# Nanobody design against a LAGLIDADG homing endonuclease

The target is a homing endonuclease LAGLIDADG domain-containing protein from Bacillaceae.

Target sequence: MLKSWEAAYVAGIIDGEGTISFKNIDSKGKRNPVIAITSSDLKMLVFIQSLLSGSLSSKKMMISGQPTYIYTIEIKQKETIREALSQIQQFLRADHKKEEVERVLENFSSDSNRNILRPKQPASNMFLMEKAY

Starting nanobody, numbered sequentially along the chain: EVQLVESGGGLVQAGGSLRLSCVASGITIDNRAMAWYRQPPGNERDWVATIFLGQTFYADSVKGRFTVSRDNAKNTLYLQMNSLEPEDTATYYCWDNKNNIWGQGTLVTVSS

A model of the two together, with the target as the first chain:
């Protein structure tokens, strides 16, 4: 569960530098969202990882013959993405990002209702956070 | 195959020190992101410290008191905890970024 100031920070990063792509294909062939943030600022990405877990990686790029290191964090777990986007949604400032996040969240709700033998009860974010980590 | 085993937890009085160890097998820890997390009783798991590419990063609550390090020859990650406070009471977990593998945890209890 993100504190309010943590959610606002993550929302700011997502507004400016975050991407959401549907490149994560699950065992049923469905494409799922991945949140990615790429930056040369490793300290910032480690902080994002501390809040959302996510996978950190690095890439060496040659720019004008000089090595430059670029880092990426990817958040791929569905419940982590759903929970993070739900918490940051109210703090987003860019209209196109708000609409994108709303669509992603609606897609999760549709998925969670399909072919479910045991519908999920309305659970507090506290309960989900305790189970996730 | 990949396994992380924490040790070094125990009961300590406020102001005391402990050093936690995390022995890795099935992976080599020297170039990967490794982290310490902690879970206080009845609370969520909180990030403590990360080591990646020779750099170290700390949660504000532990900065200046805790030090993460590694010994590549022993394939072991360490957390040196000084000036312990009751709020540091938690189960401490070692985490491997690449495989998303957690250890079993080691309990640290800090009494007032």
């Amino acid at each position: 569960m993100l504190k309010s100031w943590e959610a606002a920070y993550v929302a700011g990063i997502i507004d400016g530098e975050g991407t959401i792509s549907f490149k994560n294909i699950d065992s049923k062939g469905k494409r799922n969202p991945v949140i990615a943030i790429t930056s040369s600022d490793l300290k910032m990405l480690v902080f994002i990882q501390s809040l959302l877990s996510g996978s950190l990686s690095s890439k060496k790029m040659m720019i004008s013959g000089q090595p430059t290191y670029i880092y990426t964090i990817e958040i791929k777990q569905k419940e982590t993405i759903r929970e993070a986007l739900s918490q940051i949604q109210q703090f987003l400032r860019a209209d196109h990002k708000k609409e994108e996040v709303e669509r992603v969240l609606e897609n999760f709700s549709s998925d969670s209702n399909r072919n479910i033998l045991r519908p999920k009860q309305p659970a507090s974010n506290m309960f989900l956070m305790e189970k996730a980590y | 195959e990949v396994q992380l085993v924490e040790s070094g937890g125990g009961l300590v009085q406020a102001g005391g020190s402990l050093r936690l160890s995390c022995v890795a097998s099935g992976i080599t820890i020297d170039n990967r992101a490794m982290a310490w997390y902690r879970q206080p009783p009845g609370n969520e798991r909180d990030w403590v410290a990360t080591i990646f590419l020779g750099q170290t990063f700390y949660a504000d609550s532990v900065k200046g008191r805790f030090t993460v390090s590694r010994d590549n020859a022993k394939n072991t990650l360490y957390l040196q905890m000084n000036s312990l406070e009751p709020e540091d009471t938690a189960t401490y977990y070692c985490w491997d970024n690449k495989n998303n593998i957690w250890g079993q945890g080691t309990l640290v209890t800090v009494s007032s």

All structures and effects described here came from a computational model and have not been verified by experiment.

## The CDR2 and CDR3 loops

The first design combined F57L in CDR2 with N97R in CDR3 and was predicted to weaken binding. Neither it nor the starting nanobody could be placed reliably on the target, so no contact explained the difference. The starting sequence remained the working design.

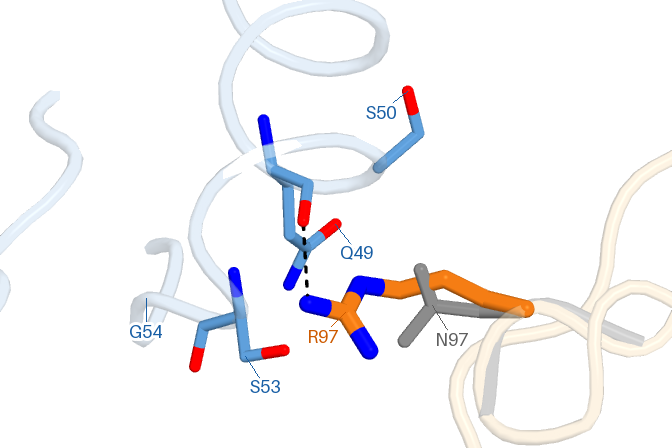
N97R near target Gln49, Ser50, Ser53 and Gly54, with the old binder laid onto the new pose and, as in all close-ups, the old side chain gray, the new one orange and target residues blue. Here and below, any dashes link polar atoms that lie close in one sampled model; a bond that most other predictions lack is treated as absent in the text.

With N100S in CDR3, predicted affinity was essentially unchanged. Exchanging one small polar side chain for another left the binding mode unresolved, and the substitution was not kept.

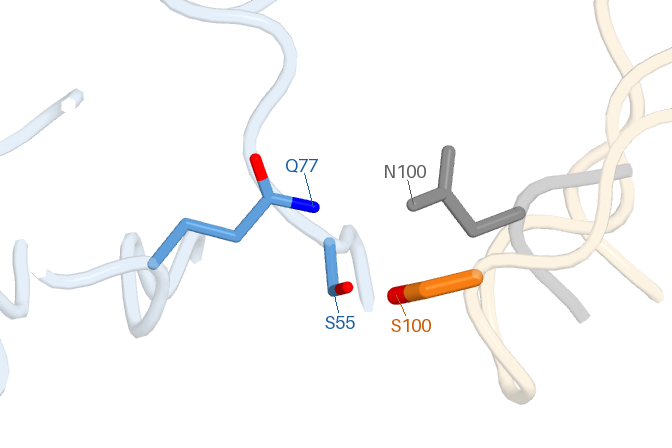
N100S with target Ser55 and Gln77.

The CDR2 pair F52Y and F57W was computed to be unfavorable. Both substitutions enlarged an aromatic side chain and added a polar group, but without a dependable model of the complex, neither could be tied to the result.

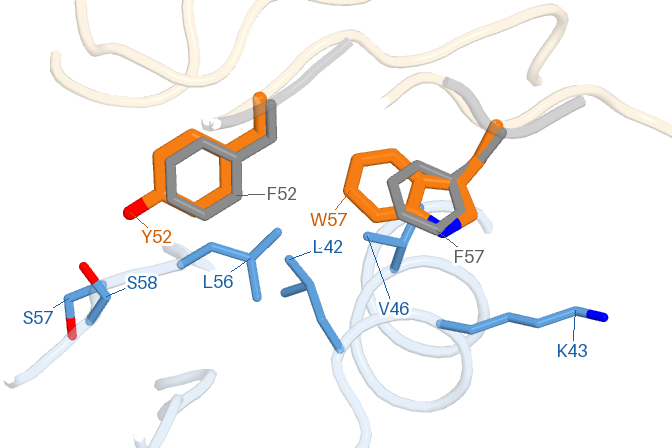
F52Y and F57W with target Leu42, Lys43, Val46 and Leu56 to Ser58.

Predicted affinity also fell with L53Y, which put an aromatic ring in place of a CDR2 leucine. The orientation of the nanobody was still uncertain, leaving the cause unknown.

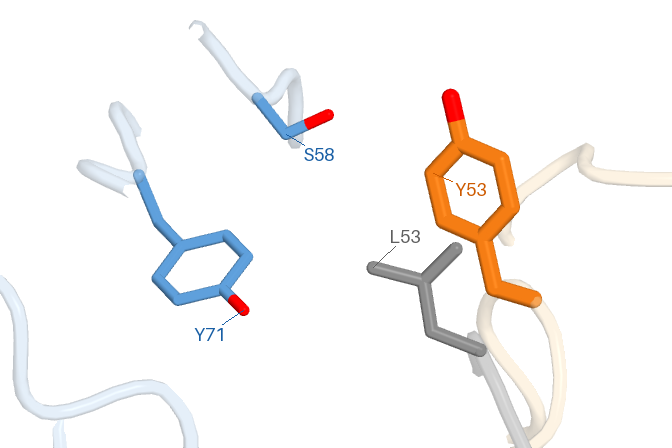
L53Y with target Ser58 and Tyr71.

T50N, at the start of CDR2, was predicted to weaken binding. It traded threonine's methyl and hydroxyl for a more polar amide, and again there were no trustworthy contacts to interpret.

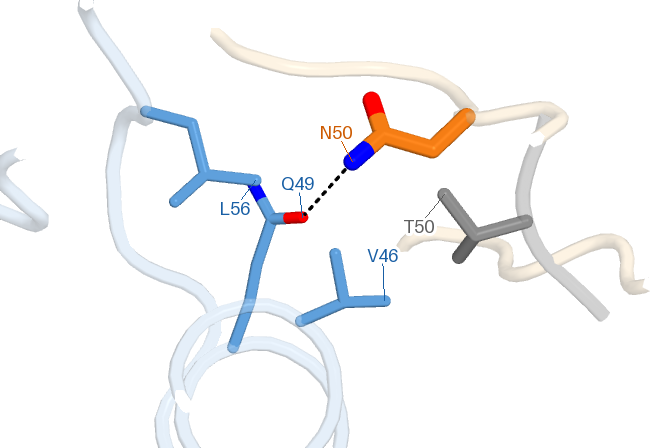
T50N with target Val46, Gln49 and Leu56.

Next came F57V, and predicted affinity rose. The nanobody now took up a defined position, with its Val57 against Lys43 and Val46 of a target helix. A compact, branched hydrocarbon probably suited the surface offered by that valine and the aliphatic part of the lysine better than a phenyl ring did. This became the working design.

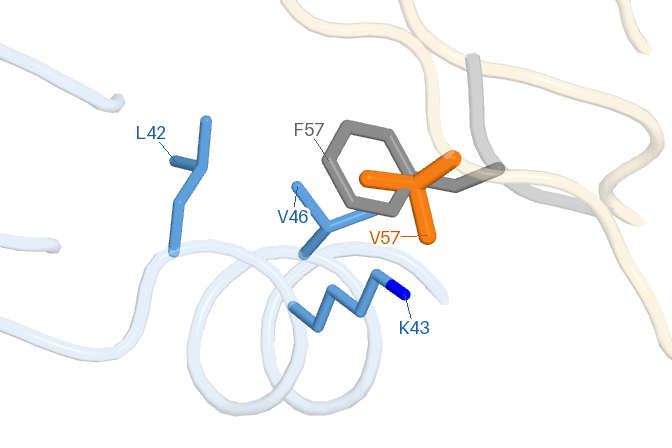
F57V with target Leu42, Lys43 and Val46.

## CDR2 and CDR3 at the target's helix and strands

Combining F52L with V57A decreased predicted affinity. In the working design, binder Phe52 lay between Leu42 of the target helix and the strand running from Leu56 to Ser58, while Val57 covered Lys43 and Val46. Both replacements removed nonpolar surface, and the complex was no longer well defined. Underfilling was a plausible cause, though it could not be assigned to either position alone.

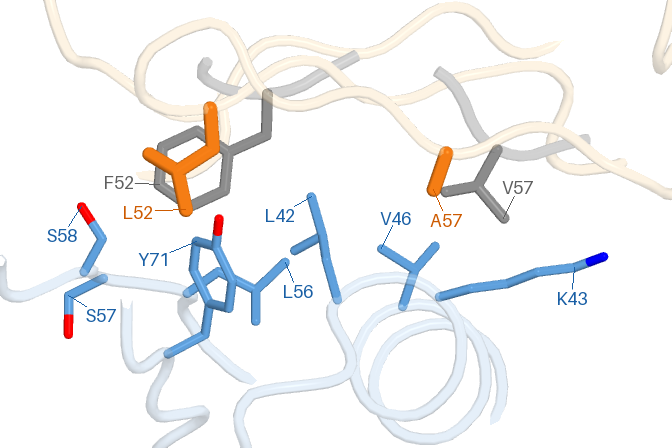
F52L and V57A with target Leu42, Lys43, Val46, Leu56 to Ser58 and Tyr71.

Q55R together with N97T was computed to be strongly unfavorable. Binder Gln55 had touched target Leu42 and hydrogen-bonded to Tyr71. Binder Asn97 had rested against target Ser55 and Leu56, forming hydrogen bonds to Gln49 and the Leu56 backbone. The variant had no reliable placement. Arginine is longer than glutamine and charged, and threonine lacks asparagine's amide, so either could have disrupted this polar network.

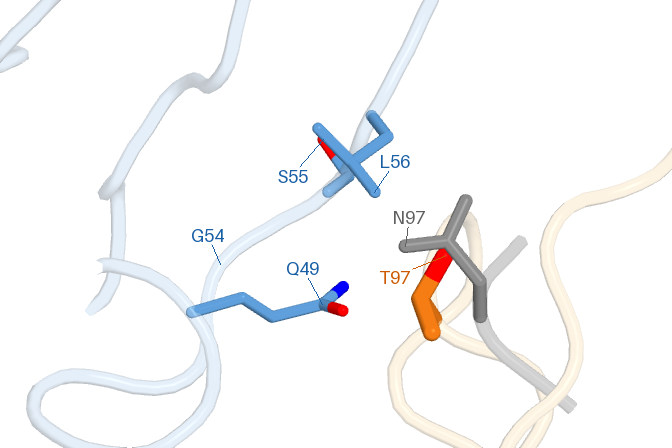
N97T with target Gln49, Gly54, Ser55 and Leu56.

Predicted affinity dropped sharply with F52N and V57K, and the model lost the binding mode. The pair put polar groups where binder Phe52 and Val57 had met the target's Leu42, Val46 and Leu56. The new lysine could also have been repelled by target Lys43.

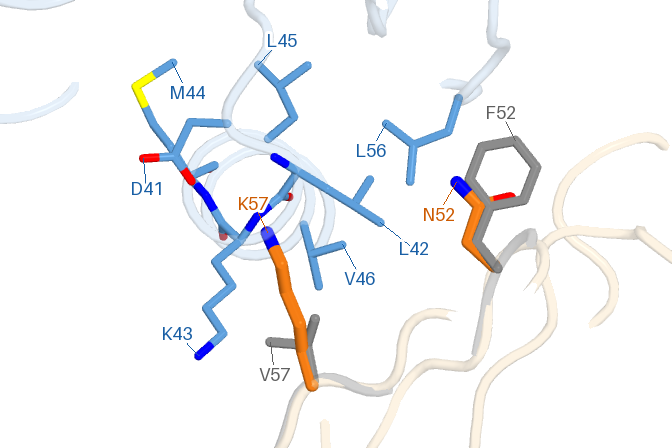
F52N and V57K laid onto the earlier design's pose, with target Asp41 to Val46 and Leu56.

The neighboring CDR2 substitutions L53T and G54D were predicted to strengthen binding. Binder Leu53 had touched only target Tyr69, whereas Thr53 lay against both Tyr69 and Tyr71 and hydrogen-bonded to the latter. Threonine offers a methyl for an aromatic ring and a hydroxyl for a polar partner, which may explain the gain. Binder position 54 made no persistent contact before or after, although an effect of the aspartate on loop shape remained possible. Both substitutions joined the working design.

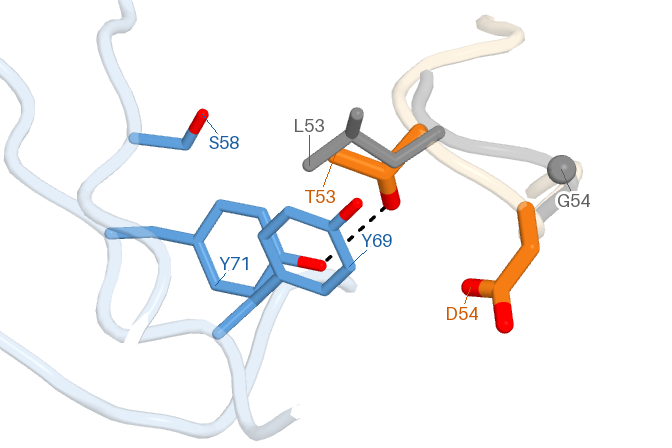
L53T and G54D with target Ser58, Tyr69 and Tyr71, the old binder laid onto the new pose.

A design carrying T53K and V57F was predicted to weaken binding greatly. It removed the threonine that had bonded to target Tyr71 and restored the bulky ring at position 57, where valine had been touching target Leu42, Lys43 and Val46. The placement became uncertain again. That agreed with the earlier preference for valine, but the lysine may have contributed too.

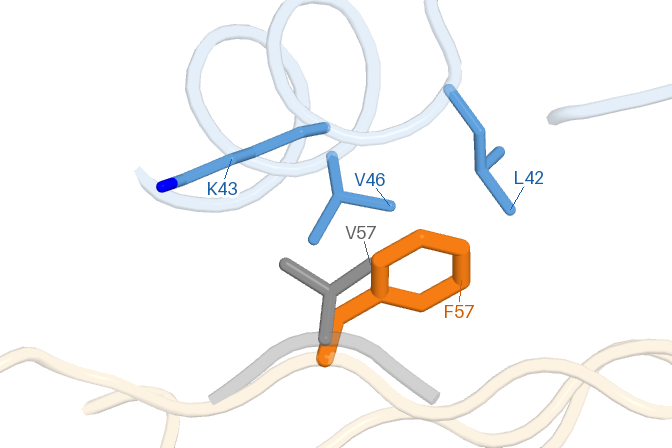
V57F laid onto the earlier design's pose, with target Leu42, Lys43 and Val46.

With F52L and N100L, predicted affinity decreased. Binder Leu52 kept the phenylalanine's contacts with target Leu42 and Tyr71 but no longer reached Leu56, Ser57 or Ser58. Binder Leu100 met target Ser53 and Gln77, where the asparagine had made no lasting contact.

The nanobody also shifted. Its Trp47 moved from target Ser50 to Lys43, its Tyr37 picked up Ser50, and its Thr50 and Thr53 lost Val46 and Tyr69, respectively. Binder Glu44 came close to the like-charged target Glu6. The new contacts apparently did not make up for these costs, and the pair was dropped.

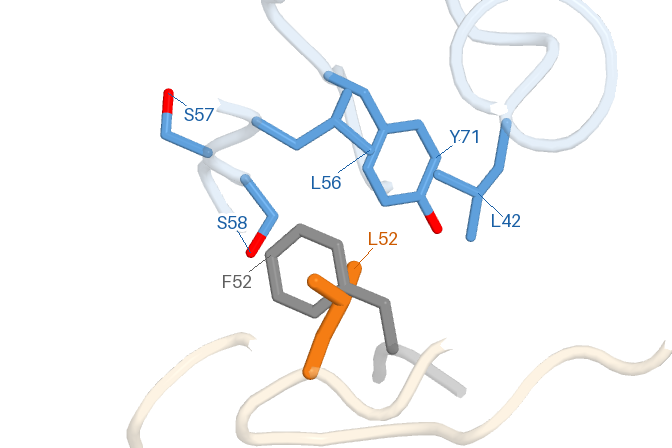
F52L with target Leu42, Leu56 to Ser58 and Tyr71.

F52Y paired with W95K in CDR3 was computed to be highly unfavorable and gave no dependable complex. Binder Phe52 had been surrounded by target Leu42, Leu56 to Ser58 and Tyr71, perhaps leaving little room for a hydroxyl. Binder Trp95 had laid a broad ring against target Gln49, a surface that a flexible, charged lysine would struggle to reproduce. The two effects could not be separated.

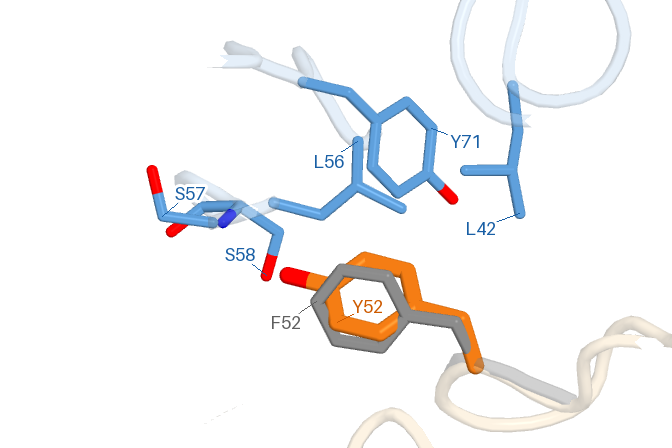
F52Y laid onto the earlier design's pose, with target Leu42, Leu56 to Ser58 and Tyr71.

## CDR1 and the neighboring loops

A33F in CDR1, made together with N99D in CDR3, increased predicted affinity substantially. Binder Ala33 had not engaged the target consistently, but Phe33 reached Leu42, Leu56, Ser57, Ser58 and Tyr71, the very site that Phe52 had occupied. As the nanobody shifted, Phe52 gave up target Leu42, Leu56 and Ser57, kept Ser58 and Tyr71, and gained Tyr69.

One ring therefore filled the space between helix and strand while the other covered the tyrosines. This extra aromatic coverage was the likeliest source of the gain, since binder position 99 had no regular contact in either form, but A33F was never tested alone. Both substitutions were carried forward.

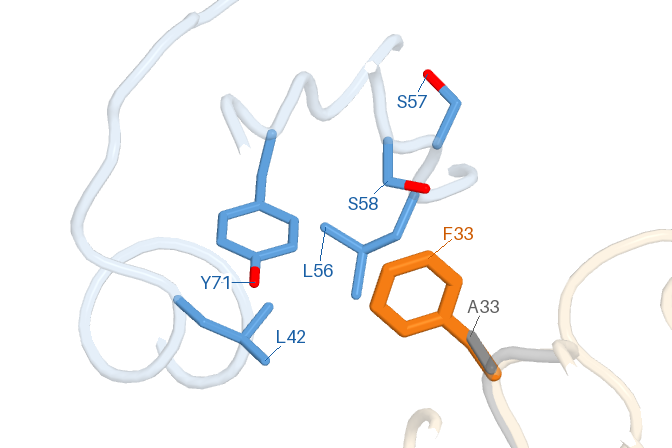
A33F with target Leu42, Leu56 to Ser58 and Tyr71.

Predicted affinity fell steeply with V57A and N97H, and the complex lost definition. Alanine offered less surface to target Leu42, Lys43 and Val46. Histidine can form hydrogen bonds, but its ring may not have matched the geometry by which binder Asn97 bridged target Gln49 and the Leu56 backbone. Either loss could have been responsible, and the working design stood.

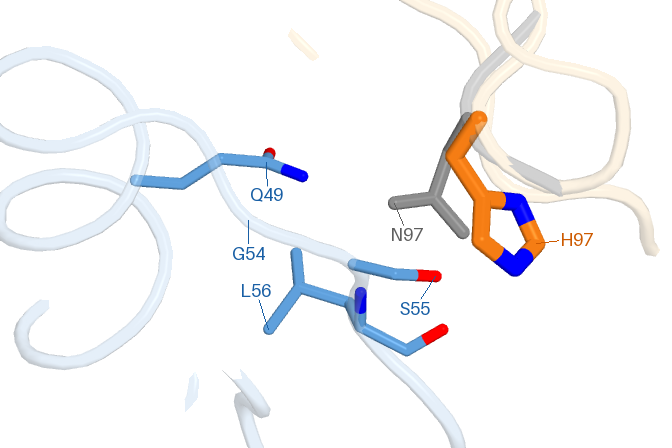
N97H laid onto the earlier design's pose, with target Gln49, Gly54, Ser55 and Leu56.

## The whole interface

The best design carried A33F, L53T, G54D, F57V and N99D. Its predicted affinity was far higher than that of the starting nanobody, although the modelled interface was only moderately certain.

Final sequence: EVQLVESGGGLVQAGGSLRLSCVASGITIDNRFMAWYRQPPGNERDWVATIFTDQTVYADSVKGRFTVSRDNAKNTLYLQMNSLEPEDTATYYCWDNKDNIWGQGTLVTVSS

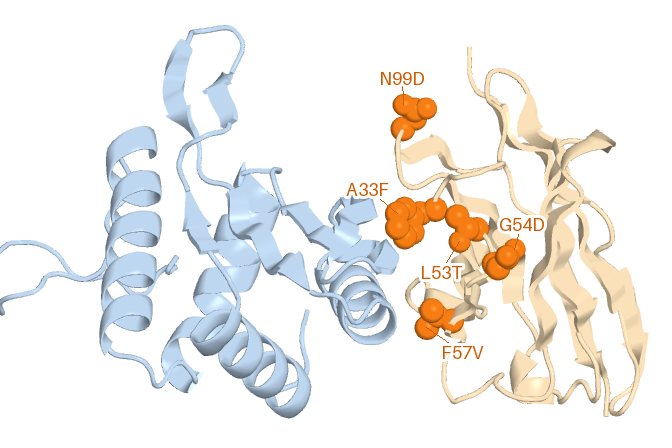
The whole final complex, with the target pale blue, the binder pale orange and the side chains that differ from the start as orange spheres.

Against this target, the predictions favored nonpolar coverage of a helix and its neighboring strands. An aromatic ring at binder position 33 occupied the site around target Leu42, Leu56 and Tyr71, and another at 52 covered Ser58, Tyr69 and Tyr71. Along the helix, position 57 was best served by a compact, branched hydrophobe, and the preference for valine over phenylalanine was the only gain isolated by a single substitution. Binder Trp47 and Thr50 also met target Val46, and Trp95 covered Gln49.

Neutral amides supplied the hydrogen bonds, binder Gln55 to target Tyr71 and binder Asn97 to Gln49 and the Leu56 backbone. Threonine at binder position 53 accompanied an earlier gain but was not among the final contacts, and the aspartates at 54 and 99 had no demonstrated role. Binder Lys63 remained near target Lys43, a possible repulsion that went untested.

The predictions argued for keeping Phe52, Val57 and Asn97, and against adding positive charge at binder positions 53, 55, 57, 95 or 97. Because those substitutions all came in pairs, the warnings are firmer for the combinations than for any one residue.